# Reviewing an antibody interface on a YCII-related protein

The target is a YCII-related domain-containing protein from *Brevifollis gellanilyticus*, possibly just one domain of it. The site combines a partly aromatic strand with neighbouring helices and loops rich in acidic residues.

Target: MTHEIQIGVKGRILEGDEAGHFILVQNDEENTGGFLILTASDEEMIEGHDAWVEDYKQLEAYFDESHWKIDWRNRTAATS

Starting antibody Fv: VH: QVQLKQSGPGLVQPSQSLSITCTVSGFDLDQGPLHWVRQSPGKGLEWLGVIFIGGTPYYNTPFTSRLSINKDNSKSQVFFKMNSLQSNDTAIYYCARFGGRKKPGEGYWGQGTLVTVSA VL: DILLTQSPVILSVSPGERVSFSCRASQSVSDRLHWYQQRTNGSPRLLIKYTDELLSGIPSRFSGSGSGTDFTLSINSVESEDIADYYCQQNKRSSVTFGAGTKLELK

Computed backbone of the complex, before any changes:
């Protein structure tokens, strides 16, 4: 299954680097000029890491090189 | 010709501030981020921070309270300032353009600024 | 932070020998591992970016390989001008880290 990169949507890394962690990609053009890739071990994303890429092409490359398969949580409406 | 040229003081008294200007040529500062790294015998190469294309800095955690990086694209200059220097801040300080996917100026570092903080 | 561990600390070789430098990351950095050369009194010089991409002007005797956590820089026939310290660097994270380096010296 091919996953589109969902900007501004929290997801779960199913496979690849940091499998099991949560991920959020932000368009950060006004601040850094590029995209921020946030990952964290907790769902609230309180403790995590970030990476920066300068444009969408490099964002795609970052995902490819990380071997990521993401479950974008936009299907997980607030439950429980 | 790509060049990063550093200027600034070499001898600093304890608790004073360090200021270094990195002037670039052969590429534009809006084509990618510019990093700062220091090198000391005790800690090797230590990343200090970066200034992004849009002027937003990001600092390595230990330095967030005393480091300030700014730039002026029209002058092709990046300004590095670190406050409250101690003797263990003695190091060679570099501005650097890290490698990217075929970015102008990638992999070039400044000549280094030796900063000695008297004990 | 992602820790990069380089080994060995020192490589002593004769000209013409093949040498390999090891860099091990504490967690995967995908292919975002880069290699630098620093000669005595010089600034670091980027040799290889993204594991195996040789920068323009770097001799073809240099090569890189690996992925994830284990990376190797190789020189297939050492020349005297290659005497230097060699460092690996990762930028998988915005918080960039470097290895402690491996010194290459002549016997």
């Amino acid at each position: 299954m091919t996953h589109e990169i969902q900007i501004g949507v929290k997801g779960r890394i199913l496979e690849g680097d940091e499998a099991g962690h949560f991920i959020l990609v932000q368009n950060d053009e006004e601040n850094t000029g590029g995209f921020l890739i946030l990952t964290a071990s907790d769902e609230e994303m309180i403790e995590g890491h970030d990476a920066w890429v300068e444009d969408y092409k490099q964002l795609e490359a970052y995902f490819d090189e990380s071997h990521w398969k993401i479950d974008w949580r936009n299907r997980t409406a607030a439950t429980s | 010709q790509v060049q990063l040229k550093q200027s600034g003081p070499g001898l600093v008294q304890p608790s004073q501030s360090l200021s270094i200007t990195c002037t670039v040529s052969g590429f534009d500062l809006d084509q990618g981020p510019l990093h700062w790294v220091r090198q000391s015998p005790g800690k090797g190469l230590e990343w200090l921070g970066v200034i992004f294309i849009g002027g937003t800095p990001y600092y390595n955690t230990p330095f967030t309270s005393r480091l300030s990086i700014n730039k002026d694209n029209s002058k092709s200059q990046v300004f590095f300032k670190m406050n409250s220097l101690q003797s263990n801040d003695t190091a060679i300080y570099y501005c650097a353009r890290f490698g990217g996917r075929k970015k102008p100026g990638e992999g070039y570092w400044g000549q280094g600024t030796l900063v000695t903080v008297s004990a | 932070d992602i820790l990069l561990t380089q080994s060995p600390v020192i490589l002593s070789v004769s000209p013409g020998e093949r040498v390999s430098f090891s860099c091990r990351a504490s967690q995967s950095v995908s292919d975002r591992l880069h290699w630098y050369q620093q000669r005595t009194n010089g600034s670091p010089r980027l040799l290889i970016k993204y594991t195996d991409e040789l920068l323009s002007g770097i001799p073809s005797r240099f090569s890189g390989s690996g992925s994830g956590t284990d990376f190797t820089l190789s020189i297939n026939s050492v020349e005297s001008e290659d005497i230097a310290d060699y460092y690996c660097q990762q930028n998988k994270r915005s918080s960039v880290t470097f290895g402690a380096g491996t010194k290459l010296e002549l016997k």

Structures and changes in binding are all predicted, and none is measured. Heavy and light chain residues carry the prefixes H: and L:, target residues carry none, and numbering is sequential along each chain. Each candidate is compared with the parent sequence, the best design up to that point.

At the start, H:Pro33 and H:Phe52 rest against Trp52, CDR-L3 runs alongside His49 and Asp50, and CDR-L1 faces Asp17, Tyr62 and Glu65.

## CDR-L3 and the target strand

The first candidate combines L:Asp31 to Asn, L:Arg93 to His and L:Ser94 to Tyr, and is predicted to associate far more readily than the starting design. L:Asn31 removes a negative charge beside Glu65, plausibly relieving repulsion. L:His93 trades a salt bridge to Glu18 for a hydrogen bond, while L:Tyr94 keeps the backbone bond to Asp50 and reaches Trp52. CDR-H2 also gains backbone bonds to Thr32. No single mutation can be credited, and all three carry forward.

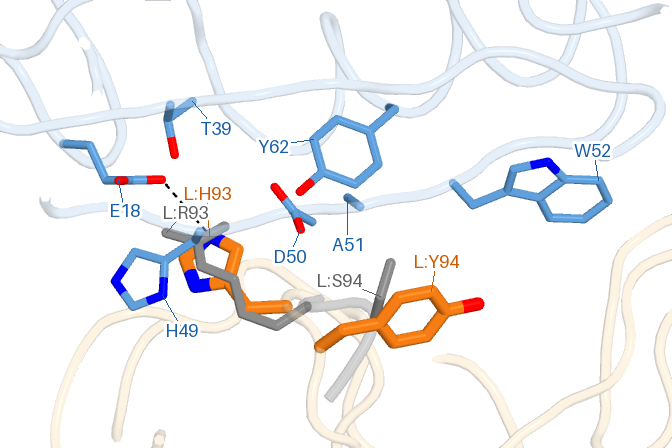
L:Arg93 to His and L:Ser94 to Tyr near Glu18, His49, Asp50 and Trp52, with old side chains gray, new ones orange and target residues blue. Only one of the repeated predictions is pictured each time, with dashes for its possible hydrogen bonds; a bond that most other predictions lack is treated as absent in the text.

With H:Phe52 to Ser, H:Thr56 to Met and L:His93 to Thr, the predicted hold loosens greatly. No reliable bound structure emerges, so any explanation rests on the parent's contacts. Serine is probably too small to cover Thr32 and Trp52, and the hydrogen bonds from H:Thr56 to Asn31 and L:His93 to Glu18 are at risk.

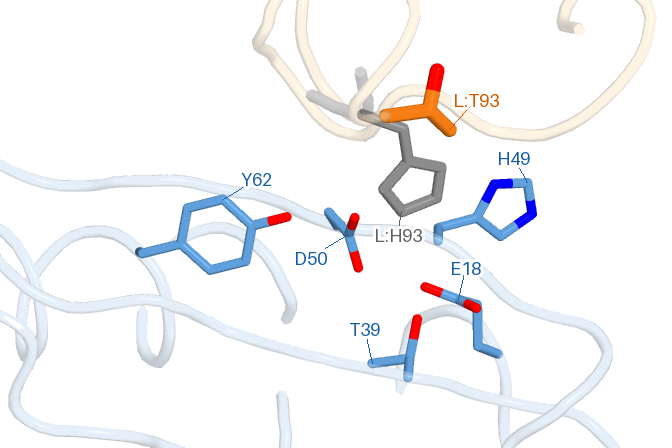
L:His93 to Thr, overlaid on the parent's pose near Glu18 and His49.

For H:Lys102 to Asn, L:Ser28 to Asp and L:Arg32 to Glu, the computed result is a large loss in binding. The antibody cannot be placed with confidence, but charge is a likely cause. L:Glu32 puts an acid where arginine pairs with Glu65, and L:Asp28 puts another where serine bonds to Asp17. H:Lys102 has no steady contact to lose.

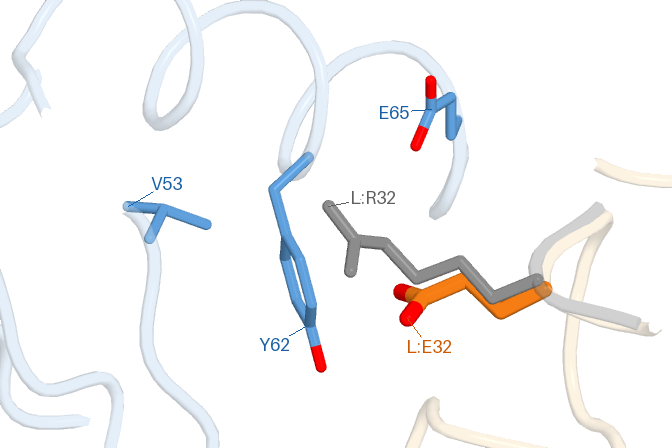
L:Arg32 to Glu, overlaid on the parent's pose near Tyr62 and Glu65.

The candidate with H:Phe52 to His, L:His93 to Gln and L:Tyr94 to Asn is expected to associate far less readily. Its pose is uncertain. Both binder rings that lie against Trp52 at these positions become smaller and more polar, which may leave the tryptophan poorly covered.

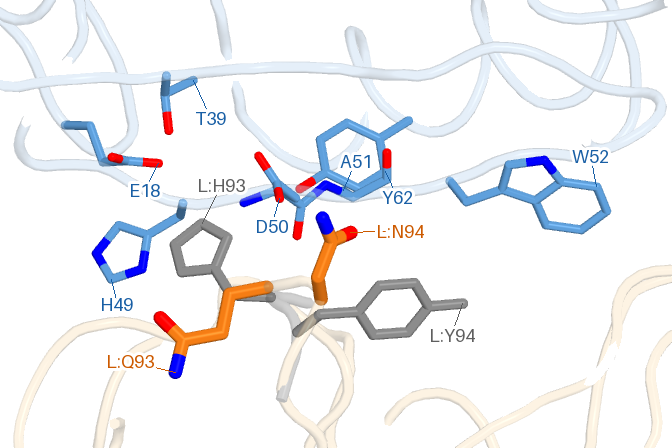
L:His93 to Gln and L:Tyr94 to Asn, overlaid on the parent's pose near His49, Asp50 and Trp52.

## CDR-H3 and the charged contacts

When H:Gly55 to Ser, H:Arg101 to Trp and L:Lys92 to Asn are present, the modelled hold weakens sharply, and no dependable pose remains. In the parent, H:Arg101 pairs with Glu65, while L:Lys92 pairs with Asp17 and hydrogen-bonds to Tyr62 and Ser66. Neutral replacements cannot supply those salt bridges. H:Gly55 only grazes Asn31.

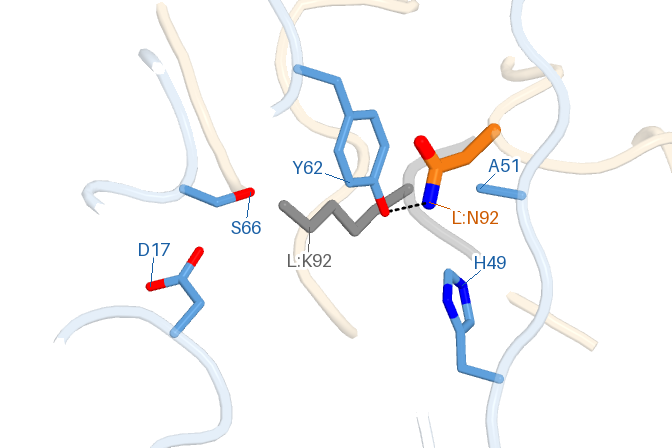
L:Lys92 to Asn near Asp17, Tyr62 and Ser66.

Predicted binding for H:Phe52 to Ile, H:Arg101 to Trp and L:Asn31 to Ala shows a large loss relative to the parent sequence. The complex is again unresolved. Isoleucine is hydrophobic but offers Trp52 no flat ring, and the other mutations remove a charge and shorten a side chain facing Glu65.

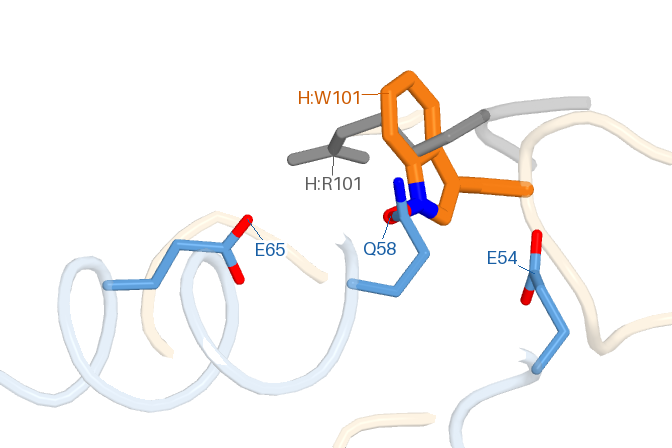
H:Arg101 to Trp near Glu54, Gln58 and Glu65.

Combining H:Arg101 to Tyr, H:Lys102 to Pro and L:Asn31 to Tyr gives a candidate predicted to associate less readily. H:Tyr101 lies against Trp52, giving up the arginine's contact with Gln58 and its salt bridge to Glu65. H:Pro102 only brushes Glu54 and Gln58, and L:Tyr31 stays against Glu65. The added packing apparently does not repay the lost charge.

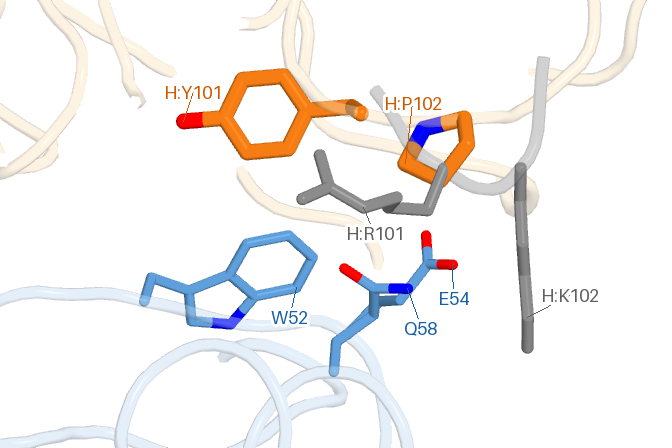
H:Arg101 to Tyr and H:Lys102 to Pro near Trp52, Glu54 and Gln58, with the parent overlaid on the new pose.

Given H:Lys102 to His, L:Lys92 to Ser and L:His93 to Ser, the hold is expected to loosen greatly. There is no trustworthy pose, but the short serines probably cannot reach Asp17 and Glu18 or match the parent's packing against Tyr62 and His49.

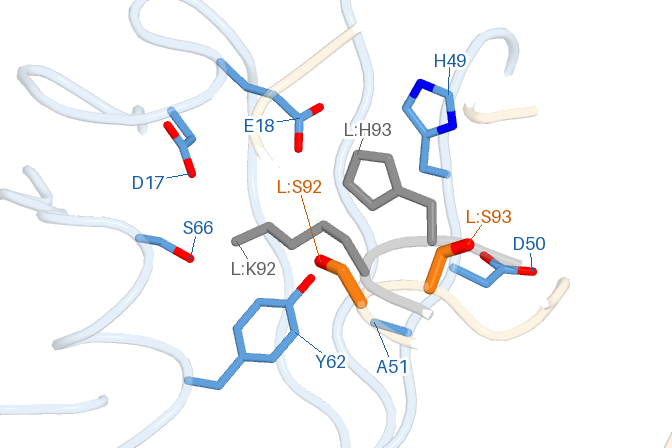
L:Lys92 to Ser and L:His93 to Ser, overlaid on the parent's pose near Asp17, Glu18, His49 and Tyr62.

## Around Asp50, Trp52 and Tyr62

For H:Phe52 to Ile, H:Gly55 to Ser and L:Tyr94 to Trp, the calculation gives a large drop in binding and no settled arrangement. The ring at H:52 is again missing, and the bulkier L:Trp94 may crowd Trp52, though their effects cannot be separated.

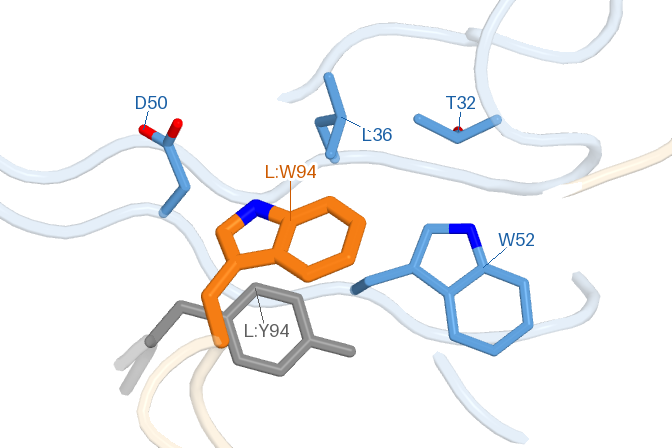
L:Tyr94 to Trp near Thr32, Asp50 and Trp52.

A candidate carrying H:Tyr58 to Phe, L:Arg32 to Leu and L:His93 to Glu is predicted to associate far less readily. Its placement is unreliable, but each mutation has a plausible cost. H:Phe58 lacks the hydroxyl that bonds to Asp50, L:Leu32 cannot pair with Glu65, and L:Glu93 brings a like charge toward Glu18.

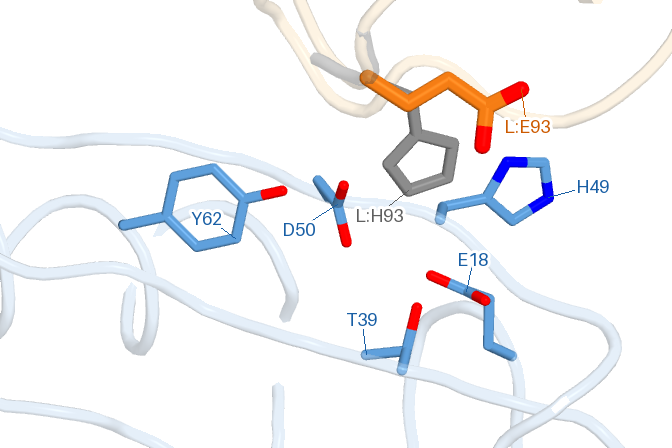
L:His93 to Glu, overlaid on the parent's pose near Glu18, His49 and Asp50.

With H:Phe52 to Leu, L:Ser30 to Pro and L:Arg32 to Tyr, the computed hold slackens markedly, leaving the pose in doubt. Leucine may fit Trp52 less well than a ring, and proline may distort CDR-L1. L:Tyr32 could still lie against Tyr62 but has no charge for Glu65.

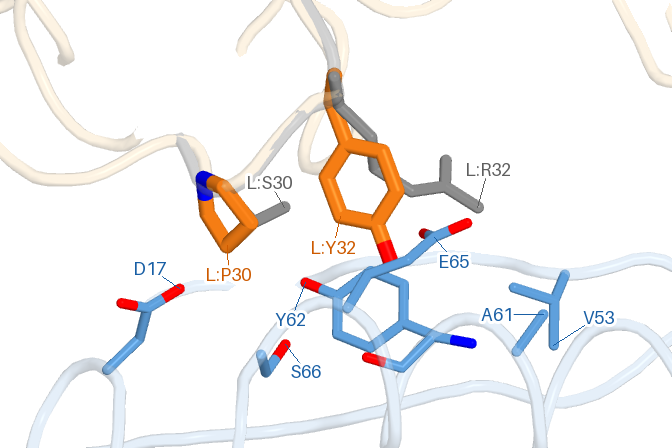
L:Ser30 to Pro and L:Arg32 to Tyr, overlaid on the parent's pose near Tyr62 and Glu65.

## CDR-H2 and the light chain loops

For H:Thr56 to Ile, L:Lys92 to Arg and L:His93 to Arg, the predicted result is a loss in binding. Both arginines form salt bridges to Glu18, and L:Arg92 keeps the one to Asp17. H:Ile56 packs against Asn31 without threonine's hydrogen bond, and CDR-H2 moves its backbone bonding from Thr32 to Asn31. The contacts do not clearly explain the loss, but extra salt bridges evidently guarantee no gain.

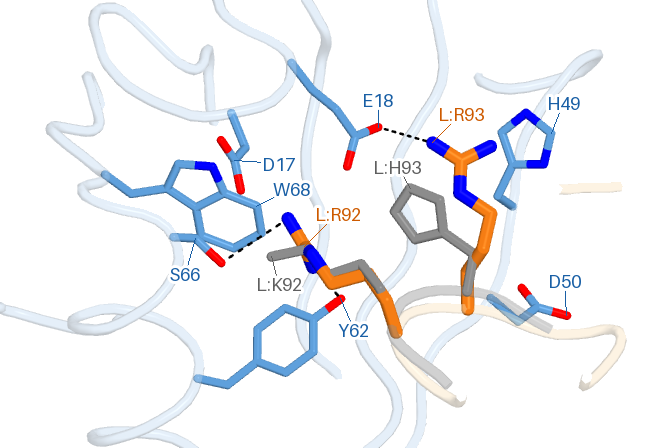
L:Lys92 to Arg and L:His93 to Arg near Asp17, Glu18, His49 and Tyr62.

The candidate with H:Thr56 to Val, L:Ser30 to Tyr and L:Tyr94 to Ser is expected to associate more readily. Where L:Ser30 touches only Glu65, L:Tyr30 spreads across Asp17, Tyr62, Glu65 and Ser66 and hydrogen-bonds to Asp17. L:Ser94 leaves Trp52 but adds a hydrogen bond to Asp50, and H:Val56 rests against Asn31. The pose shifts, with H:Gly54 bonding to the backbone of Asn31 and H:Arg101 to Glu54. The broad tyrosine contact is a plausible contributor, though it is not tested alone. This candidate becomes the parent sequence.

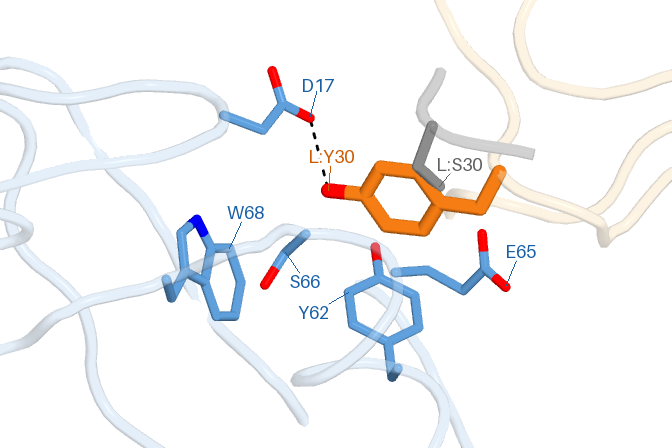
L:Ser30 to Tyr near Asp17, Tyr62, Glu65 and Ser66.

Once H:Phe52 to Glu, H:Tyr58 to Lys and L:Arg32 to Tyr are present, the predicted hold loosens greatly. No credible pose is found. Glutamate puts a charge where a ring covers Trp52, and lysine replaces the hydroxyl bonded to Asp50. L:Tyr32 probably forfeits the bond that arginine now makes to the backbone of Trp52.

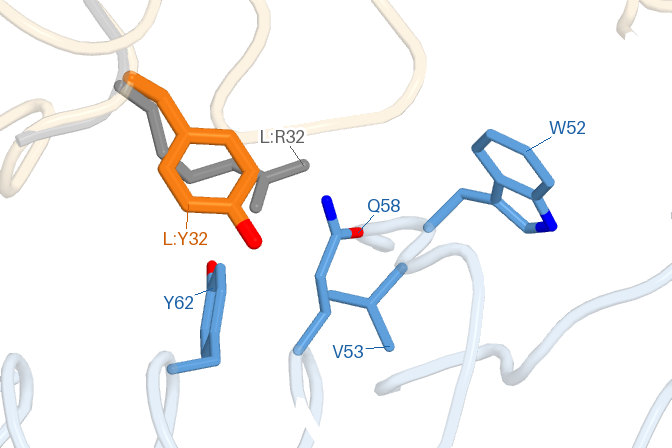
L:Arg32 to Tyr, overlaid on the parent's pose near Trp52 and Tyr62.

Modelled binding for H:Val56 to Leu, L:Tyr50 to Arg and L:Ser94 to Tyr shows a large loss. H:Leu56 still meets Asn31, and L:Tyr94 trades a hydrogen bond to Asp50 for contact with Trp52. L:Arg50 keeps the bond to Gln58 and, along with L:Arg32, gains a salt bridge to Glu54. Meanwhile H:Arg101 loses its bond to Glu54 and its packing against Lys57 and Gln58, suggesting that the arginines compete for one patch.

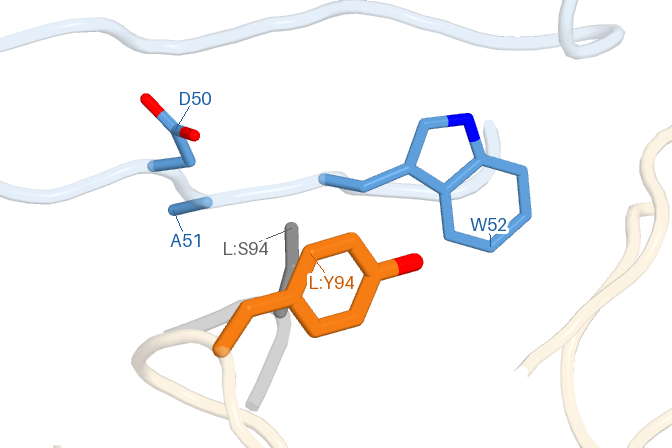
L:Ser94 to Tyr near Asp50, Ala51 and Trp52.

## What the target asks of a binder

The best design overall comes from the thirteenth candidate. It has a confidently modelled interface and is predicted to bind far better than the start. Its net mutations are H:Thr56 to Val, L:Ser30 to Tyr, L:Asp31 to Asn and L:Arg93 to His.

Final design: VH: QVQLKQSGPGLVQPSQSLSITCTVSGFDLDQGPLHWVRQSPGKGLEWLGVIFIGGVPYYNTPFTSRLSINKDNSKSQVFFKMNSLQSNDTAIYYCARFGGRKKPGEGYWGQGTLVTVSA VL: DILLTQSPVILSVSPGERVSFSCRASQSVYNRLHWYQQRTNGSPRLLIKYTDELLSGIPSRFSGSGSGTDFTLSINSVESEDIADYYCQQNKHSSVTFGAGTKLELK

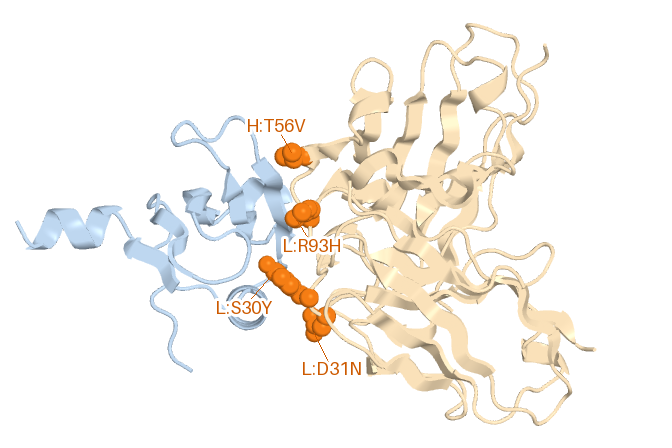
The final complex, with the target pale blue, the binder pale orange and side chains that differ from the start as orange spheres.

Because mutations always come in groups, preferences at single positions are inferences. On the heavy chain, the predictions favor phenylalanine at H:52 against Thr32 and Trp52, tyrosine at H:58 for Asp50, and a compact side chain at H:56. They also favor arginine at H:101, which finally pairs with Asp55.

On the light chain, they favor tyrosine at L:30 across Asp17 and Tyr62, a neutral L:31 beside Glu65, arginine at L:32, tyrosine at L:50 for Gln58, lysine at L:92 for Asp17 and histidine at L:93 against His49. Serine and tyrosine at L:94 each appear in an improved design, and both keep the backbone bond to Asp50.

The predictions argue against placing acids opposite Asp17, Glu18 or Glu65, and against replacing H:Phe52, H:Arg101, L:Arg32 or L:Lys92. They also discourage adding arginines simply because the surface is acidic, since new salt bridges can come with the loss of existing contacts.